The binder covers a surface of an Amphi-Trp domain-containing protein from Gammaproteobacteria made up of one face of a helix, the edge of a neighbouring strand and nearby loops, one of them rich in acidic residues.

Target sequence: MKSKTEFKHEALLDASDIQDVLKAISKGVGKGKLEFSDDKDGELTLEPQGLLRLKVTASEEDDRQQFEIKVRWEKSPKAISKTPPKIA

Starting minibinder, 91 residues: GKVTVEVSPRGLKRVLAKVDDASRAKLIAELREIVREARENPDPEETKRKLRKLARKISKARKDGKKVRMMMLRFAEGNDATFTIFFYEVD

The predicted pose of the binder on its target:
Amino acid sequence: MKSKTEFKHEALLDASDIQDVLKAISKGVGKGKLEFSDDKDGELTLEPQGLLRLKVTASEEDDRQQFEIKVRWEKSPKAISKTPPKIA
Amino acid sequence: GKVTVEVSPRGLKRVLAKVDDASRAKLIAELREIVREARENPDPEETKRKLRKLARKISKARKDGKKVRMMMLRFAEGNDATFTIFFYEVD
Repeated sequence: MKSKTEFKHEALLDASDIQDVLKAISKGVGKGKLEFSDDKDGELTLEPQGLLRLKVTASEEDDRQQFEIKVRWEKSPKAISKTPPKIA
Repeated sequence: GKVTVEVSPRGLKRVLAKVDDASRAKLIAELREIVREARENPDPEETKRKLRKLARKISKARKDGKKVRMMMLRFAEGNDATFTIFFYEVD
């Protein structure tokens, strides 16, 4: 079974607010720890590390323009138990 | 480590615009106290709880009945943490 934890948030913000959001995300990426949370139960902590894959898309339709920035990386491997299994 | 709280001022101004003057003053004072307490007695989880409660208080205080939502972004710098807070209206 595939486990998925996600943070989703939609807001109507002006350009100055968006600039501040991107600035905070940029700092979190650079420092290697970024937590998203909201006024309810939403929260997710990301720990960017290693090489980060970037995908940028931008599009224009008759009545709208948009862009997406997608950043992906591998999680740090969890430490595997060093205790060998016991044999009865 | 030090906990810094930065609030986007435009969103805060928008969500407080529909709150009467007396309630607005109380809510601003509460926000200032949260920021002060975070700096003096750093506890990121307590700061988060207080900010969540404040968002609900703002929602209840609005004259127009519209709800307020809040997004928080936290990043760390060494042992320090910075929250960036965005308040906005929900249609």

At the start, the binder's second strand, residues 69 to 75, pairs backbone to backbone with target Glu35, Ser37 and Asp39. Its first helix and third strand meet the target helix, while its third helix faces the acidic loop.

All structures and binding effects here are computed estimates that would need confirming by experiment. Each trial makes substitutions in the incumbent, the best binder so far, and is judged against it.

## Trial 1: Ala76Gly

Does Ala76Gly make the binder less effective at binding the target?

Prediction: No, more effective, and the substitution is kept. Both residues only graze target Lys31 and Lys33, but neighbouring binder Phe75 gains contact with target Gly28. Glycine's flexibility may let the end of the strand settle more comfortably.

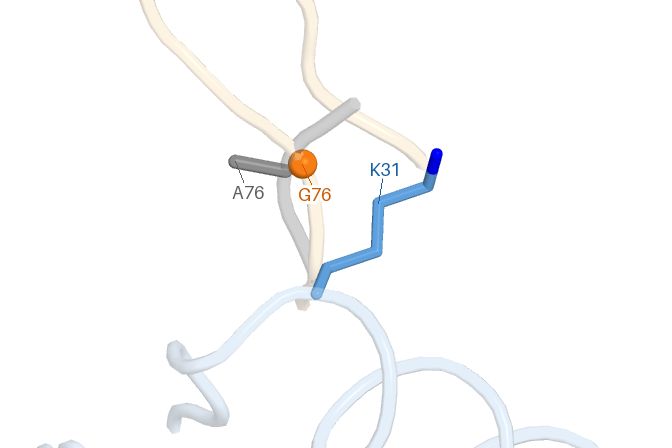
Ala76Gly, with the old side chain in gray, the new residue in orange and target Lys31 in blue. Each close-up shows one of several predicted models, with close polar atoms joined by dashes; the discussion ignores those that don't recur across predictions.

## Trial 2: Lys48Arg

If the Lys48Arg variant were built, would it beat the incumbent?

Prediction: Probably not; it would fall far short. On the binder's third helix, lysine forms salt bridges with target Glu35 and Glu43. Arginine keeps only the latter and reaches the backbone of target Asp38, Lys40 and Gly42. Binder Arg52 loses its bonds to target Asp38, Gly42 and Glu43, suggesting that the arginines compete here.

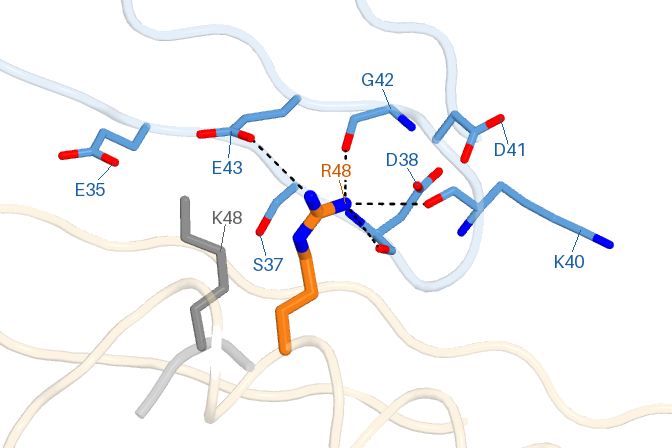
Lys48Arg with target Glu35, Asp38, Lys40, Gly42 and Glu43.

## Trial 3: Phe75Ala

Would you expect Phe75Ala to help the binder engage the target?

Prediction: Yes, it should help, and it carries forward. Phenylalanine rests against target Lys27 and Gly28, alanine against Lys27 alone. Target Lys33 now gains a backbone hydrogen bond with binder Gly76 and a salt bridge with binder Glu77. Removing the ring seems to let the strand pairing extend.

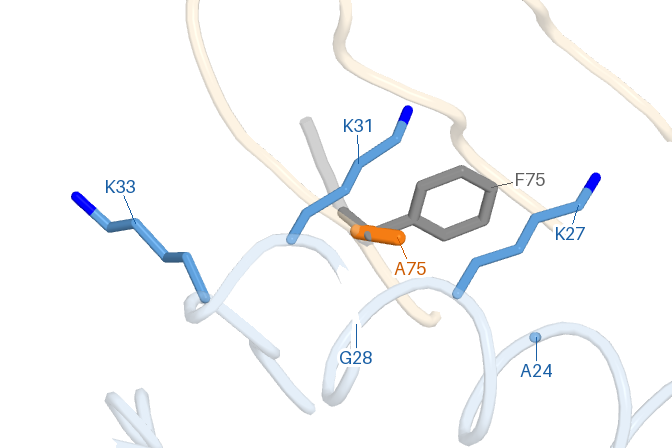
Phe75Ala with target Lys27, Gly28 and Lys33.

## Trial 4: Lys48Phe

Does Lys48Phe leave binding better or worse than the incumbent's?

Prediction: Much worse, so lysine stays. Phenylalanine gives up the salt bridge to target Glu43 and lies against target Asp38 and Asp39. A nonpolar ring is probably a poor partner for these charged groups.

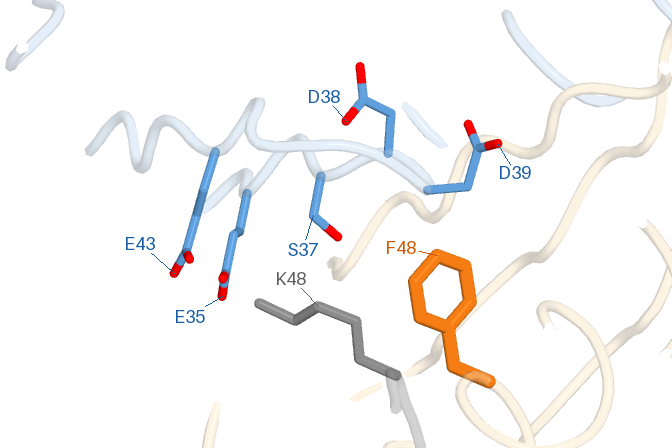
Lys48Phe with target Asp38, Asp39 and Glu43.

## Trial 5: Gly11Leu + Met71Leu

Does Gly11Leu + Met71Leu render the binder less effective?

Prediction: No, more effective, and both join the incumbent. In the binder's first helix, Leu11 trades glycine's backbone hydrogen bond to target Asp17 for packing against target Leu13 and Asp17, while binder Arg10 gains a salt bridge to that aspartate. Binder Leu71 touches target Phe7 and His9, as methionine does. The added packing may explain the gain, but neither substitution is tested alone.

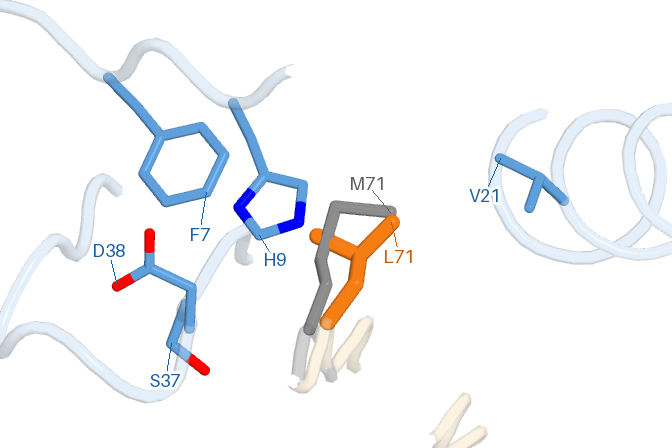
Met71Leu with target Phe7, His9 and Val21.

## Trial 6: Leu73Pro + Arg74Phe

Would a variant carrying Leu73Pro + Arg74Phe outdo the incumbent?

Prediction: Probably not; it would trail by a wide margin. Binder Pro73 keeps leucine's contact with target Ala24 but loses target Ile25 and Phe36. Binder Phe74 preserves the backbone bond to target Glu35 but cannot form arginine's salt bridge with it. Lost packing, lost charge pairing and proline's poor fit in strands could all contribute.

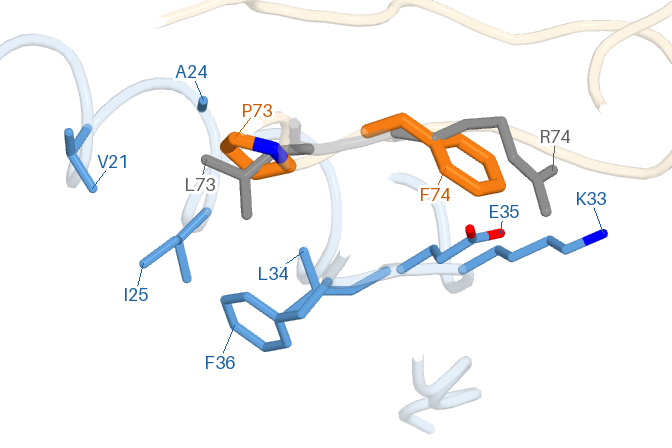
Leu73Pro + Arg74Phe with target Ala24, Ile25, Glu35 and Phe36.

## Trial 7: Met70Leu + Leu73Ile

Should Met70Leu + Leu73Ile help the binder engage its target?

Prediction: Yes, it should, and both are retained. Binder Leu70 keeps the same backbone bonds and packing with target Asp39. Binder Ile73 still meets target Ala24 and Phe36, though no longer Ile25, and binder Arg74 is no longer close to the like charge of target Lys33. That relief or isoleucine's preference for strands may help, but the contacts give no clear explanation.

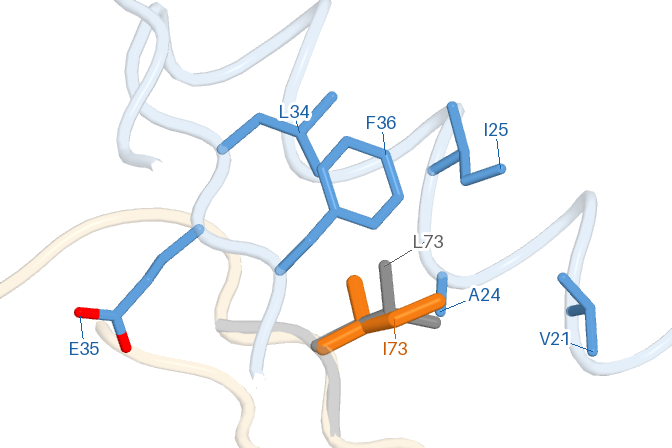
Leu73Ile with target Ala24, Ile25 and Phe36.

## Trial 8: Arg69Lys + Leu70Ala

Is binding better or worse with Arg69Lys + Leu70Ala?

Prediction: Worse, and the pair is dropped. Binder Arg69 forms a hydrogen bond with target His9 and salt bridges with target Asp38 and Asp39, whereas lysine merely rests against Asp39. Binder Ala70 preserves leucine's backbone bonds. Either the lost polar contacts or the smaller side chain at 70 could be responsible.

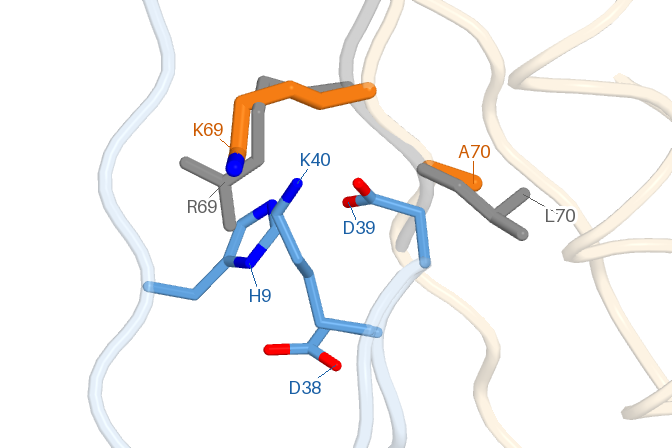
Arg69Lys + Leu70Ala with target His9, Asp38, Asp39 and Lys40.

## Trial 9: Ile73Pro

Does Ile73Pro make the binder less effective?

Prediction: Yes, less effective, so isoleucine remains. Proline touches target Ala24 but loses target Phe36, and a new backbone hydrogen bond from binder Met72 to target Ser37 apparently does not compensate. The position seems to suit a nonpolar residue with more reach and a regular strand backbone.

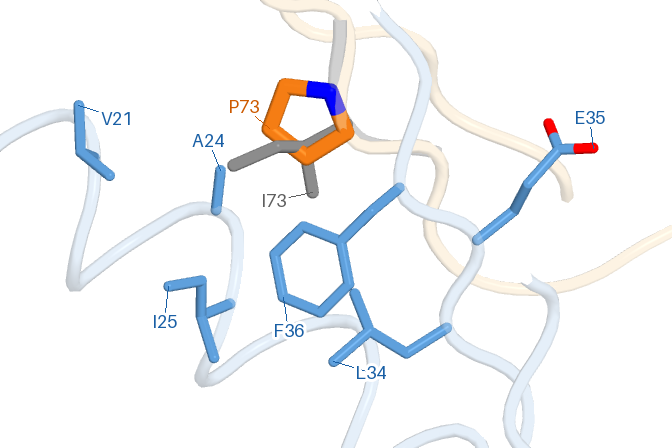
Ile73Pro with target Val21, Ala24 and Phe36.

## Trial 10: Ser8Asn + Lys48Arg

Assuming Ser8Asn + Lys48Arg were built, would it beat the incumbent?

Prediction: Probably not; they would be about even, and the incumbent stands. Binder Ser8, in a loop, only brushes target Asp17, while asparagine hydrogen-bonds to target Asp20. This time binder Arg48 keeps lysine's salt bridges to target Glu35 and Glu43 without disturbing binder Arg52. The contrast with trial 2 suggests that arginine's effect depends on its surroundings.

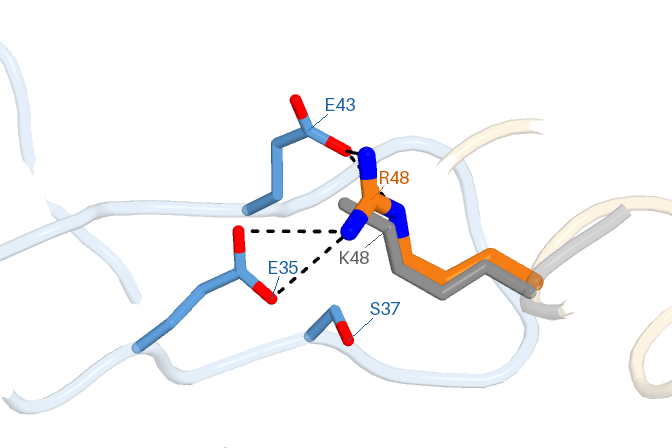
Lys48Arg with target Glu35, Ser37 and Glu43.

## Trial 11: Arg69Glu + Ile73His

Would you expect Arg69Glu + Ile73His to aid engagement?

Prediction: No, it should hinder it severely. Binder Glu69 gains a salt bridge to target Lys40, but forfeits those to target Asp38 and Asp39 and brings a like charge beside the latter. Binder His73 sits among target Ala24, Ile25 and Phe36, putting a polar ring in a hydrophobic patch. Both are plausible costs.

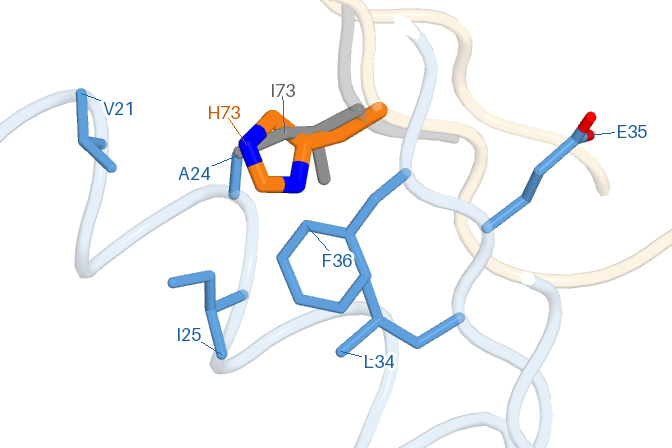
Ile73His with target Ala24, Ile25 and Phe36.

## Trial 12: Arg69His

Does Arg69His bind better or worse than the incumbent?

Prediction: Far worse. The binder is modelled in a different pose, where His69 pairs with the backbone of target Leu13 and touches target Ile18. Arginine's links to target His9, Asp38 and Asp39 are gone. Histidine is shorter and mostly neutral, but local contacts alone cannot explain such a rearrangement.

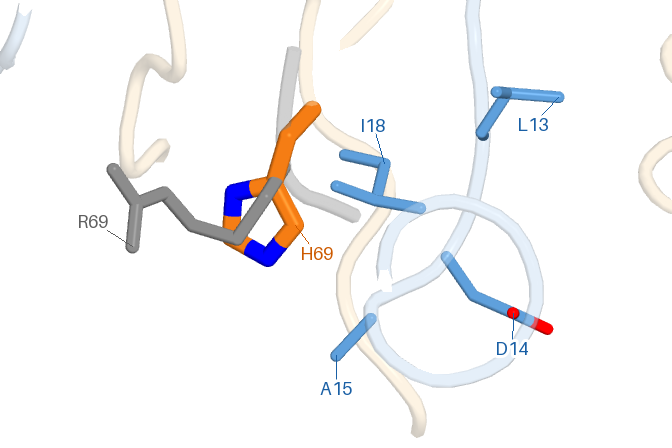
Arg69His with target Leu13 and Ile18, the old binder laid onto the new pose.

## Trial 13: Arg69Trp + Glu77Asp

Is the binder less effective with Arg69Trp + Glu77Asp?

Prediction: Yes, far less. The variant cannot be placed reliably on the target, so its contacts are unknown. In the incumbent, these positions form salt bridges at opposite ends of the paired strand: Arg69 with target Asp38 and Asp39, and Glu77 with target Lys33. A bulky ring and a shorter acid might disturb either end.

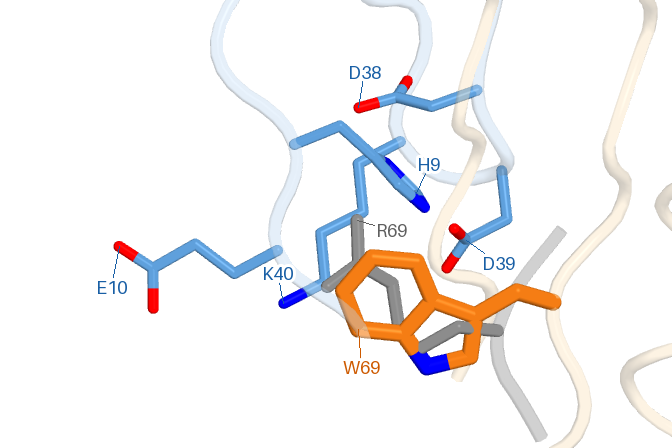
Arg69Trp with target His9, Asp38 and Asp39, the variant laid onto the earlier design's pose.

## Trial 14: Gly76Asp + Asp80Trp

If built, would Gly76Asp + Asp80Trp surpass the incumbent?

Prediction: Probably not; it would lag far behind. Binder Asp76 gains a salt bridge to target Lys33, but glycine's backbone bond and binder Glu77's salt bridge to that lysine both vanish. Binder Trp80 gives up aspartate's bonds to target Lys31 and finds no lasting partner. Binder Arg74 also loses its salt bridge to target Glu35, so the disturbance seems to spread from loop to strand.

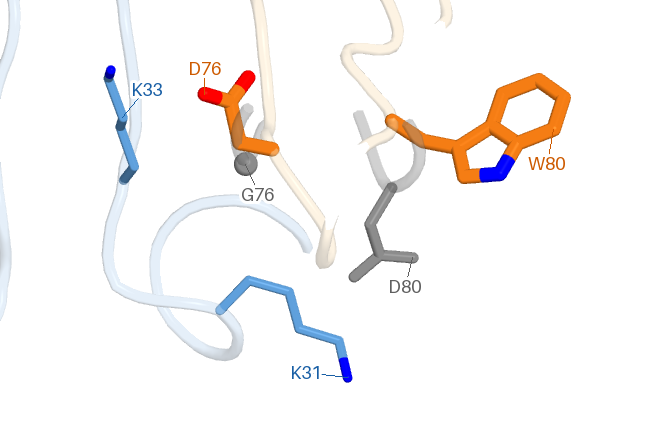
Gly76Asp + Asp80Trp with target Lys31 and Lys33.

## Trial 15: Leu71Arg + Ile73Pro

Is Leu71Arg + Ile73Pro likely to help the binder engage?

Prediction: No, it should be a major hindrance. No trustworthy arrangement of the complex emerges. In the incumbent, Leu71 lies against target Phe7 and His9, and Ile73 against target Ala24 and Phe36. Proline alone is already unfavorable, and a charge in this largely nonpolar region probably adds to the cost.

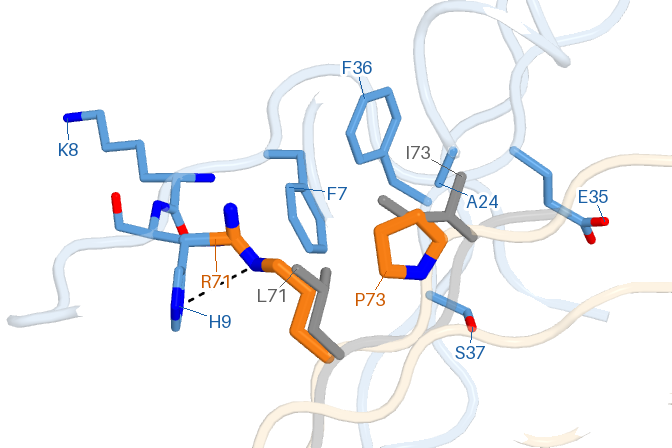
Leu71Arg + Ile73Pro with target Phe7, His9, Ala24 and Phe36.

## Trial 16: Arg56Phe + Arg69Asn

Does Arg56Phe + Arg69Asn leave binding better or worse?

Prediction: Neither; it looks about equal, and the incumbent stays. Position 56, on the binder's third helix, makes no consistent target contact with either side chain. Binder Asn69 touches target Asp39 but lacks arginine's salt bridges and its bond to target His9. It also avoids the like charge of target Lys40, which may offset some of the loss. Those bridges appear dispensable, at least in this pairing.

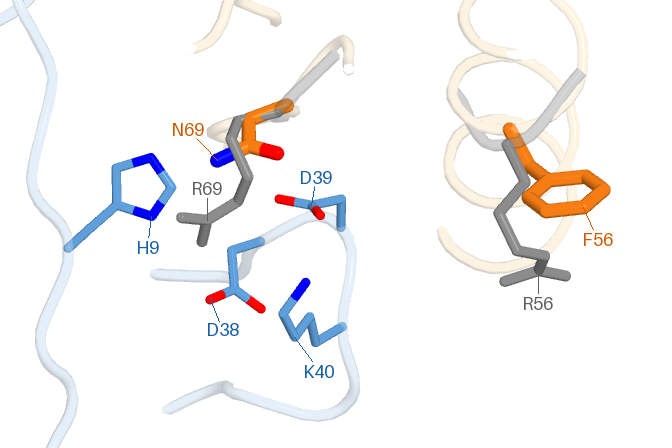
Arg56Phe + Arg69Asn with target His9, Asp38, Asp39 and Lys40.

## Trial 17: Leu71His

Does Leu71His render the binder less effective?

Prediction: Yes, less effective, so leucine is kept. Histidine maintains contact with target Phe7 and His9 and adds a hydrogen bond to the latter, while binder Arg14 loses its salt bridge to target Asp14. The new bond may not repay the cost of taking a polar ring out of water.

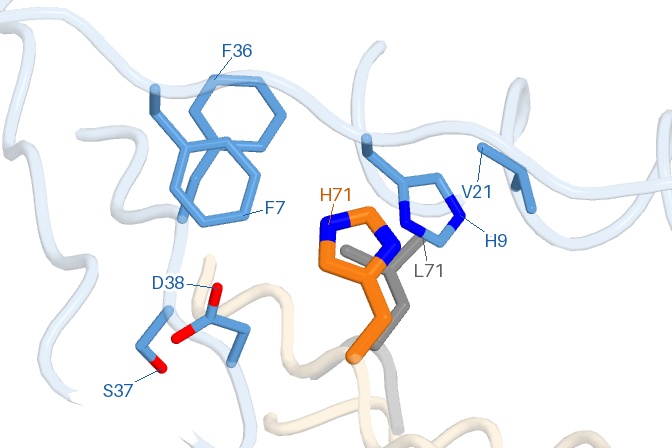
Leu71His with target Phe7, His9 and Val21.

## What this target wants

The best design overall comes from trial 7 and carries Gly11Leu + Met70Leu + Met71Leu + Leu73Ile + Phe75Ala + Ala76Gly. It is predicted to bind far better than the starting design, with a confidently modelled interface.

Final sequence: GKVTVEVSPRLLKRVLAKVDDASRAKLIAELREIVREARENPDPEETKRKLRKLARKISKARKDGKKVRLLMIRAGEGNDATFTIFFYEVD

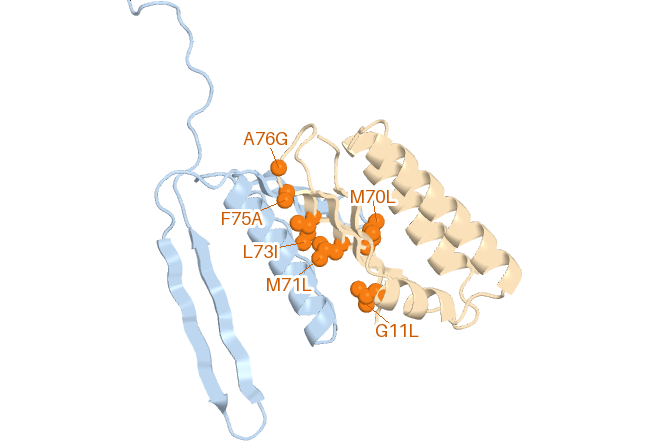
The final complex, with the target in pale blue, the binder in pale orange and side chains that differ from the start as orange spheres.

The predictions favor a binder whose backbone at positions 70, 72, 74 and 76 pairs with target Asp39, Ser37, Glu35 and Lys33. Small residues, alanine at 75 and glycine at 76, each help at the end of this strand. Aliphatic side chains suit the nonpolar contacts: binder Leu71 against target Phe7 and His9, binder Ile73 against target Ala24 and Phe36, and binder Leu11 against target Leu13, although each arrives as part of a pair. Binder Thr84, Phe86 and Tyr88 add packing but are never varied.

Around this core, the predictions favor complementary charges. Binder Arg10 and Arg14 face target Asp14 and Asp17, binder Lys48, Arg52 and Arg74 meet the target's acids from Glu35 to Glu43, and binder Glu77 and Asp80 pair with target Lys33 and Lys31. Arginine suits binder position 69, with only the asparagine-containing pair matching it.

The predictions argue against proline at binder position 73, polar or charged side chains at 71 and 73, phenylalanine at 48, and substitutions that gain a new contact by displacing a neighbour's existing bonds.